User: Here is the target, a NusG-like N-terminal domain-containing protein from Bacteroidota: MTKENTWKVVYIASRQEKKVALQLQREEIDHFLPLYKKLSQWSDRKKWVDTPLFNGYLFVRPTDLQRDKILELNGVVAYVRYNKDDAQVQDKEIEIIKTVLSSGYSLETISKPDDFEVGEQVLVTEGPLKGQKVDIIRQNNEKHFLVSFDTLGQSIKIELPYQIFKKRN

And here is the starting minibinder: QPPPLDFREMEAAARSPEGMFAYARKRGFNEDDIEDLRKALSFAKTDEEKQNFFYFHIFIVYLAQLNQ

Backbone model:
Amino acid sequence: MTKENTWKVVYIASRQEKKVALQLQREEIDHFLPLYKKLSQWSDRKKWVDTPLFNGYLFVRPTDLQRDKILELNGVVAYVRYNKDDAQVQDKEIEIIKTVLSSGYSLETISKPDDFEVGEQVLVTEGPLKGQKVDIIRQNNEKHFLVSFDTLGQSIKIELPYQIFKKRN
Amino acid sequence: QPPPLDFREMEAAARSPEGMFAYARKRGFNEDDIEDLRKALSFAKTDEEKQNFFYFHIFIVYLAQLNQ
Repeated sequence: MTKENTWKVVYIASRQEKKVALQLQREEIDHFLPLYKKLSQWSDRKKWVDTPLFNGYLFVRPTDLQRDKILELNGVVAYVRYNKDDAQVQDKEIEIIKTVLSSGYSLETISKPDDFEVGEQVLVTEGPLKGQKVDIIRQNNEKHFLVSFDTLGQSIKIELPYQIFKKRN
Repeated sequence: QPPPLDFREMEAAARSPEGMFAYARKRGFNEDDIEDLRKALSFAKTDEEKQNFFYFHIFIVYLAQLNQ
């Protein structure tokens, strides 16, 4: 038995992420469902909707006794595995992801930014991610770039509004 | 520390399942790890989902490698 629980990752059946998170909460199992706010068009207005960052995935920090119980929950498919064991994530990486996601963005329609190039490293100058260095991977649409974060080893792809970047001199 | 992820390389690799597996092997995946990746990709219903599962799986393994 280890003395310290580690973060692990489970695959979740399509569109079951929030339901599994609720089950984990009721079982008092430590977990993290990364959600970001997405502006969605509804019939008579726009509405902010909490949206899973990674569709089909959820972070858990089980005890050894809880590990197999999690697999029995409706909607849980399997653990992510690596090197003949459950893939493990450090607390510090989880906290970085939480900080990225807790930032919340409220952005209006934005003119296309023509000055950034794919592969360029830029500094986030506004909002909760201020001070993070990111690489531009591609432009997804007129309002957003797909970027990666230096502090996560360029590991996370997130759509971010171009207006929070400042081109470096 | 494992080398940082290169998303340009990953995006090029993600154009086919063969490219995804080749990239994973380059990242140190053995055949058991490749089979785990293949299983993960089997949950995807579209090419876009498959690419996102590939990116996420590689990302999680990278974080796990940082803990080694």

Where do they meet?

Expert: The binder's third and fourth helices lie across target strands bearing Tyr11, Tyr57 and Val77, and loops bearing Phe54 and Tyr82. All structures and outcomes here are computed, so real binding may differ.

User: Each swap is in the binder, judged against the running best, initially the start. What about Asp33 to Tyr and Gln65 to Met?

Expert: Both touch target Tyr82. Gln65 hydrogen-bonds to it, and Asp33 to the target's Asn83 backbone. The pair is expected to hurt. No reliable pose emerges, perhaps because both polar anchors go.

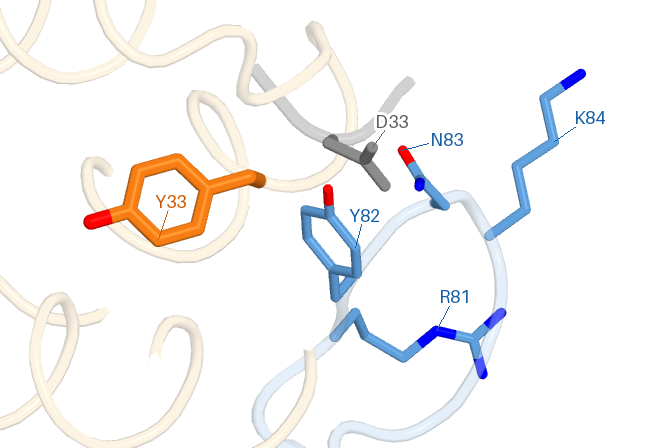
Asp33 to Tyr near target Tyr82 and Asn83, with the old side chain gray, the new orange and target residues blue. Here and below, any dashes link polar atoms that lie close in one sampled model; the description keeps to bonds found in a majority of the models.

User: And Phe43 to Tyr, Lys45 to Glu and Phe56 to Val?

Expert: Phe43 rests on target Tyr11 and Val77, and Phe56 on Val9, Phe54 and Tyr57. Lys45 has no stable partner. These swaps are expected to help greatly, and become the running best. Tyr43 meets target Ala13 and Val77, Glu45 reaches Ser14, and Val56 keeps Phe54 and Tyr57. Binder Asp36 and Glu49 gain hydrogen bonds to target Tyr11 and Ser14, respectively. Smaller Val56 may let the helices settle, though the credit is shared.

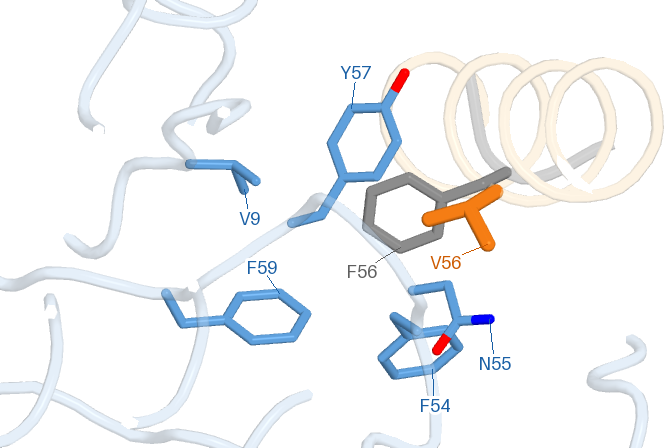
Phe56 to Val beside target Val9, Phe54 and Tyr57.

User: From there, Arg27 to Asn, Glu49 to Asp and Asn67 to Met?

Expert: Arg27 grazes target Tyr82, Glu49 bonds to Ser14, and Asn67 touches Gln90. Expect this to hurt badly. Asn27 loses contact, Asp49 bonds to the target's Ser14 backbone, and Met67 adds Val89. The binder shifts, breaking the Asp33 and Asp36 bonds to target Asn83 and Tyr11, which may outweigh the gains.

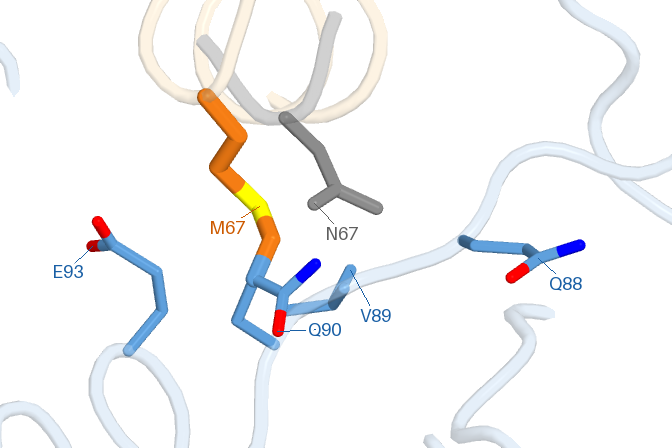
Asn67 to Met near target Val89 and Gln90.

User: Asn52 to Trp, Gln65 to Glu and Gln68 to Met?

Expert: Asn52 has no regular partner, while both glutamines touch target Tyr82. The set is expected to hurt considerably. Trp52 reaches target Asn55, and Glu65 and Met68 stay on Tyr82, but the hydrogen bond from position 65 disappears. Binder Asp36 also leaves target Tyr11, so added bulk seems a poor trade for those bonds.

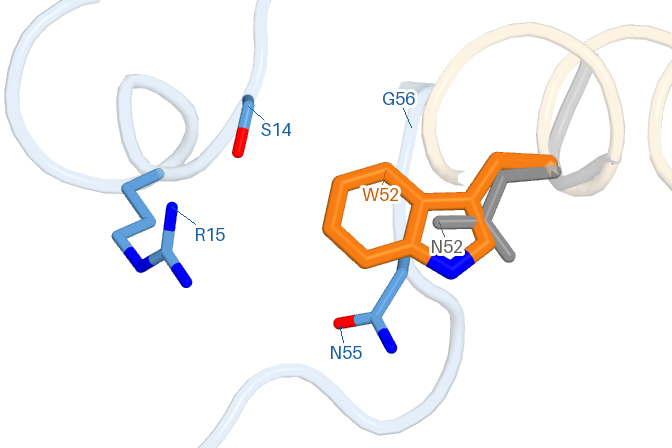
Asn52 to Trp near target Asn55, with the old binder laid onto the new pose.

User: What of Glu11 to Asp, Asp33 to Leu and Ala40 to Val?

Expert: Binder Glu11 forms a salt bridge with target Arg138, Asp33 holds Tyr82 and Asn83, and Ala40 sits on Tyr11. Together the swaps are expected to hurt severely, leaving no trustworthy pose. Leucine's side chain cannot hydrogen-bond, and valine may crowd target Tyr11.

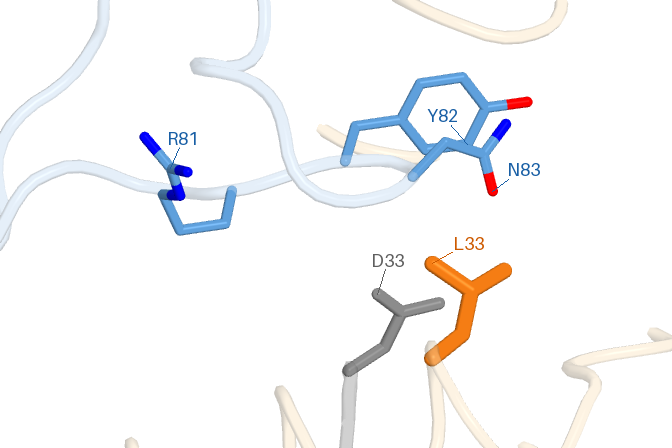
Asp33 to Leu beside target Tyr82 and Asn83.

User: Gly28 to Arg, Leu63 to Val and Leu66 to Arg?

Expert: Gly28 brushes target Tyr82, Leu63 lies against Val89 and Glu93, and Leu66 skims Gln90, Glu93 and Leu152. This design is expected to hurt a lot. Arg28 finds no partner, Val63 trades target Val89 for Leu152, and Arg66 pairs with Glu93. That salt bridge apparently cannot offset a shift that separates binder Asp36 from target Tyr11.

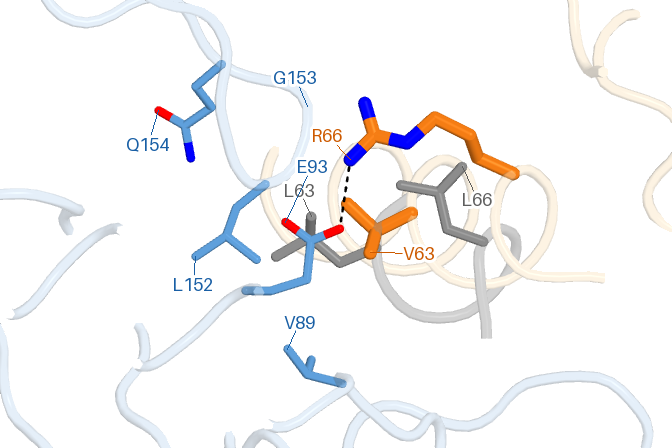
Leu63 to Val and Leu66 to Arg near target Val89, Glu93 and Leu152.

User: Suppose Phe53 goes to Leu, Ile60 to Ala and Leu66 to Asn.

Expert: Phe53 covers target Asn55, Gly56 and Tyr57, Ile60 contacts Val9, Tyr57 and Val80, and Leu66 is peripheral. The change is expected to hurt markedly. Leu53 moves to target Tyr11, Ala60 loses Tyr57, and Asn66 bonds to the Thr151 backbone. The smaller side chains probably underfill the space around target Tyr57.

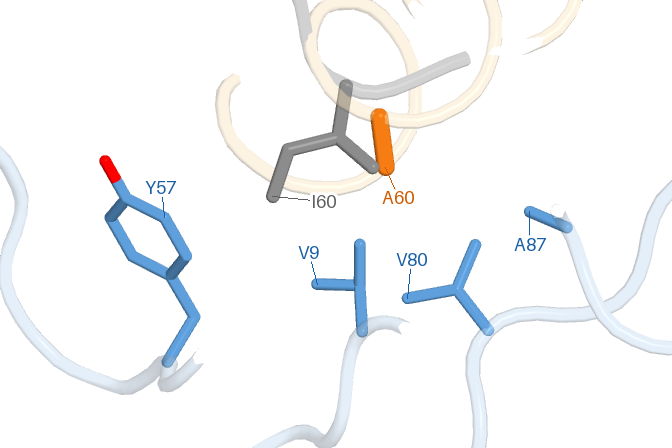
Ile60 to Ala among target Val9, Tyr57 and Val80.

User: Phe7 to Arg with Leu66 to Met?

Expert: Phe7 leans on target Ile137 and Lys157, while Leu66 makes only glancing contact. These are expected to hurt substantially. Arg7 forms a salt bridge with target Asp150, and Met66 loses touch. Binder Asp36 gives up its bonds to target Tyr11 and Arg81, possibly the greater cost.

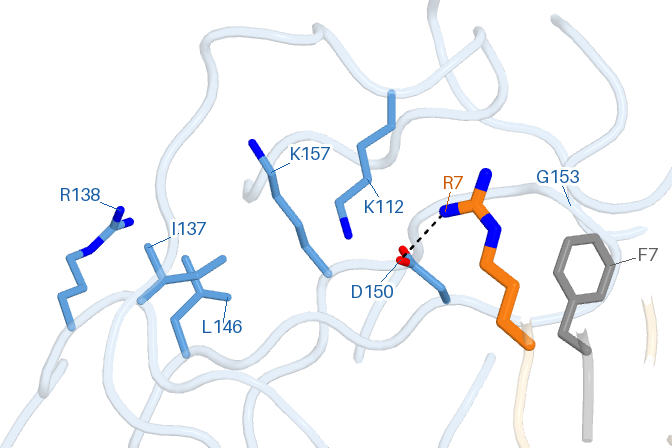
Phe7 to Arg near target Ile137, Asp150 and Lys157.

User: How about Phe7 to Tyr with Ala40 to Gly?

Expert: Phe7 touches target Ile137 and Lys157, and Ala40 touches Tyr11. The pair is expected to hurt heavily. Tyr7 moves to target Pro113 and bonds to Ser155, while Gly40 hardly reaches Tyr11 and neighboring Asp36 lets go of it. Glycine removes a packing methyl and may loosen the helix.

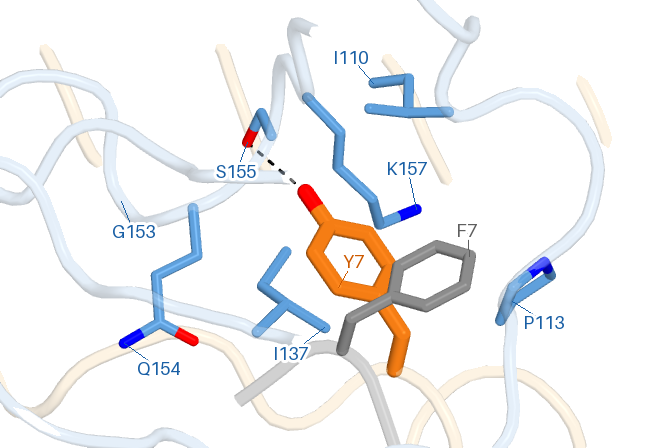
Phe7 to Tyr near target Pro113, Ile137 and Ser155.

User: Leu5 to His and Glu45 to Tyr?

Expert: Leu5 just brushes target Ser155, and Glu45 meets Ser14. Expect these to hurt greatly. Neither replacement holds a contact, and binder Asp36 loses target Tyr11 and Arg81. Glutamate may suit the polar Ser14 loop better, though the local contacts don't explain the distant losses.

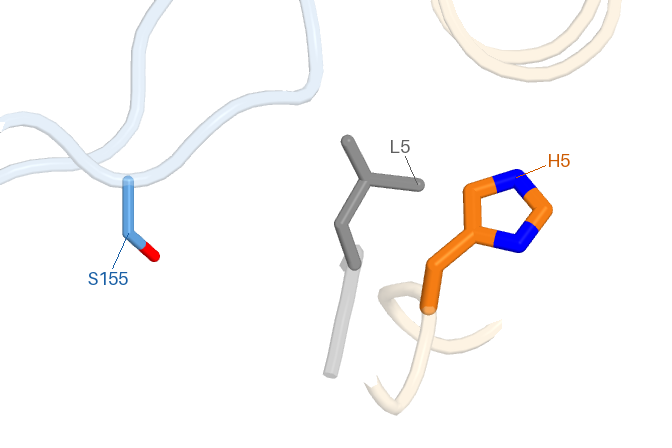
Leu5 to His near target Ser155.

User: Glu11 to Lys, Glu45 to Asp and Ala64 to Gln?

Expert: Binder Glu11 pairs with target Arg138, Glu45 touches Ser14, and Ala64 touches Ala87. The trio is expected to hurt sharply. Gln64 adds target Tyr82 and a bond to the Gln88 backbone, but Lys11 and Asp45 lose their partners. Lysine may be repelled by the arginine, and aspartate may be too short.

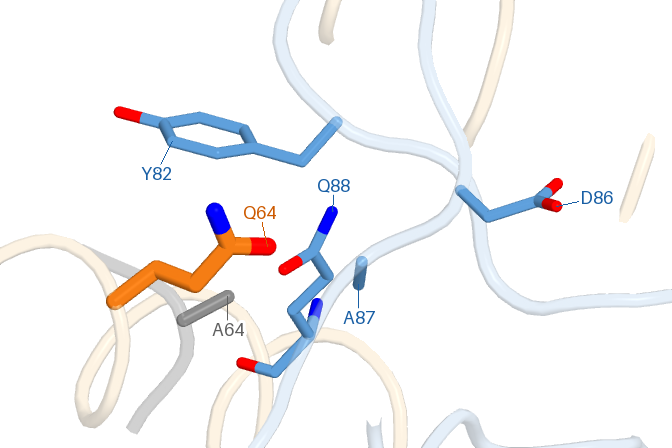
Ala64 to Gln beside target Tyr82, Ala87 and Gln88.

User: And Asp36 to Phe, Ala64 to Leu and Leu66 to Val?

Expert: Asp36 bonds to target Tyr11 and the Arg81 backbone, Ala64 rests on Ala87, and Leu66 skims the edge. This is expected to hurt badly, with no dependable pose. Replacing a buried hydrogen-bonding group with a bulky ring is a plausible cause, though it is not isolated.

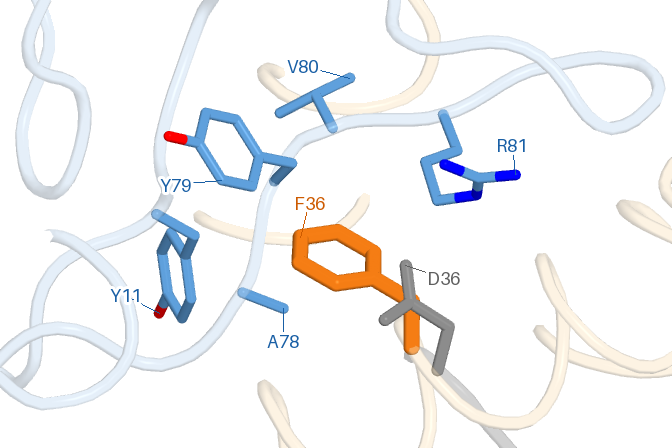
Asp36 to Phe near target Tyr11 and Arg81.

User: Phe53 to Gly with Gln65 to Tyr?

Expert: Phe53 lies along target Asn55 to Tyr57, and Gln65 bonds to Tyr82. These swaps are expected to hurt severely, and the placement becomes uncertain. Glycine probably leaves a gap and weakens the helix, while tyrosine may not reproduce glutamine's bond.

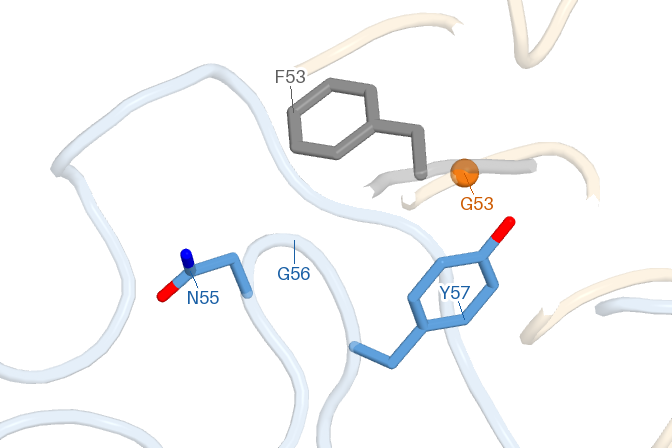
Phe53 to Gly beside target Asn55, Gly56 and Tyr57.

User: Lys39 to Leu with Phe53 to Arg?

Expert: Lys39 touches target Val77, and Phe53 covers Asn55 to Tyr57. The pair is expected to help, and becomes the running best. Leu39 contacts both target Tyr11 and Val77. Arg53 keeps Tyr57 and bonds to the Ile12 backbone. Leucine likely suits that nonpolar patch, while arginine offers both packing length and a polar tip. Binder Phe7 leaves target Ile137 as the pose shifts, so that contact seems dispensable.

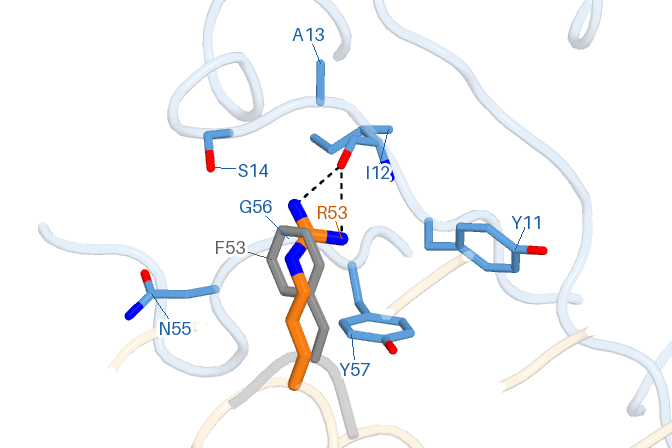
Phe53 to Arg near target Ile12 and Tyr57.

User: On that design, Glu49 to Tyr and Ile60 to Gln?

Expert: Glu49 bonds to target Ser14, and Ile60 nestles among Val9, Tyr57 and Val80. The combination is expected to hurt a great deal, and no convincing pose results. It probably sacrifices that bond and puts a polar amide in a greasy pocket.

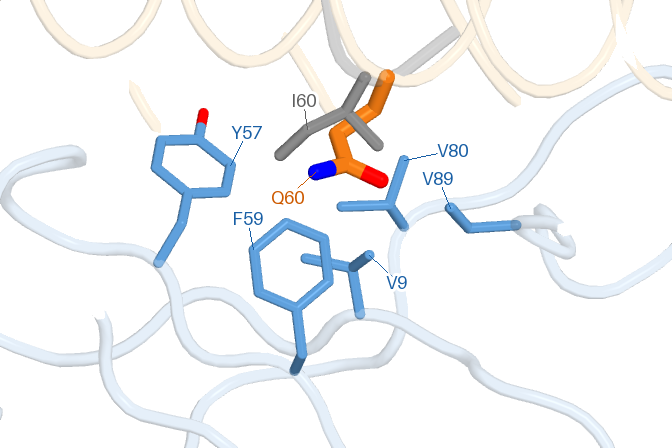
Ile60 to Gln among target Val9, Tyr57 and Val80, with the variant laid onto the earlier pose.

User: Ala40 to Tyr, His57 to Leu and Phe59 to Ile?

Expert: Ala40 touches target Tyr11, and binder Phe59 touches Phe54. His57 contacts target Tyr11, Val80 and Tyr57, hydrogen-bonding to the last. The set is expected to hurt strongly. Tyr40 reaches target Gly56, Tyr57 and Val77, Leu57 packs without the bond, and Ile59 moves to Ser155. The big ring may displace the helix, since binder Asp33 loses target Tyr82 and Asn83.

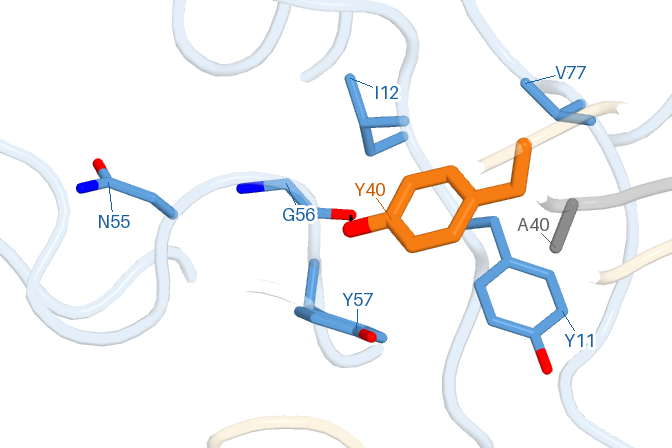
Ala40 to Tyr near target Tyr11, Gly56, Tyr57 and Val77.

User: Which design comes out best overall?

Expert: The one carrying Leu39, Tyr43, Glu45, Arg53 and Val56: QPPPLDFREMEAAARSPEGMFAYARKRGFNEDDIEDLRLALSYAETDEEKQNRFYVHIFIVYLAQLNQ

Its predicted interface is confident, and its swaps are expected to help greatly relative to the start.

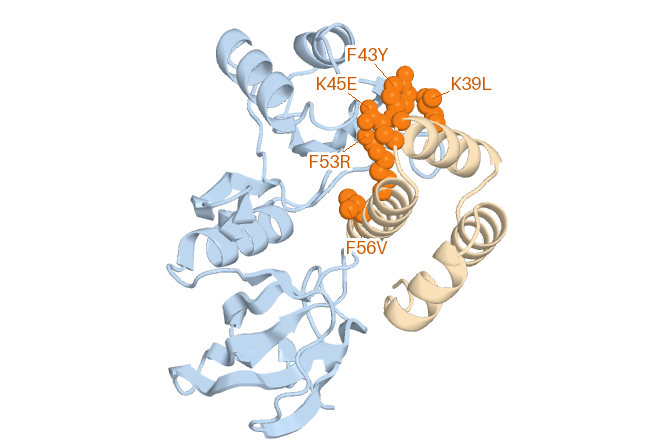
The final complex, with the target pale blue, the binder pale orange and changed side chains as orange spheres.

User: So what does this target want?

Expert: The predictions favor a nonpolar center ringed by hydrogen bonds, though swaps came in groups, so individual preferences are inferences. Binder Leu39, small Ala40 and Tyr43 cover the target's Tyr11 and Val77 patch. Val56 and Ile60 supply aliphatic packing around target Tyr57, with His57 and long Arg53 adding polar bonds.

Asp36 links target Tyr11 and Arg81, and many poorer designs break that link. Binder Asp33 and Gln65 hold the target's Tyr82 loop, while glutamates at 45 and 49 meet Ser14, with Glu45 also pairing with Arg15.

The predictions discourage replacing those polar anchors, resizing Ala40, trimming position 53, making Ile60 smaller or polar, and gaining edge contacts at the center's expense.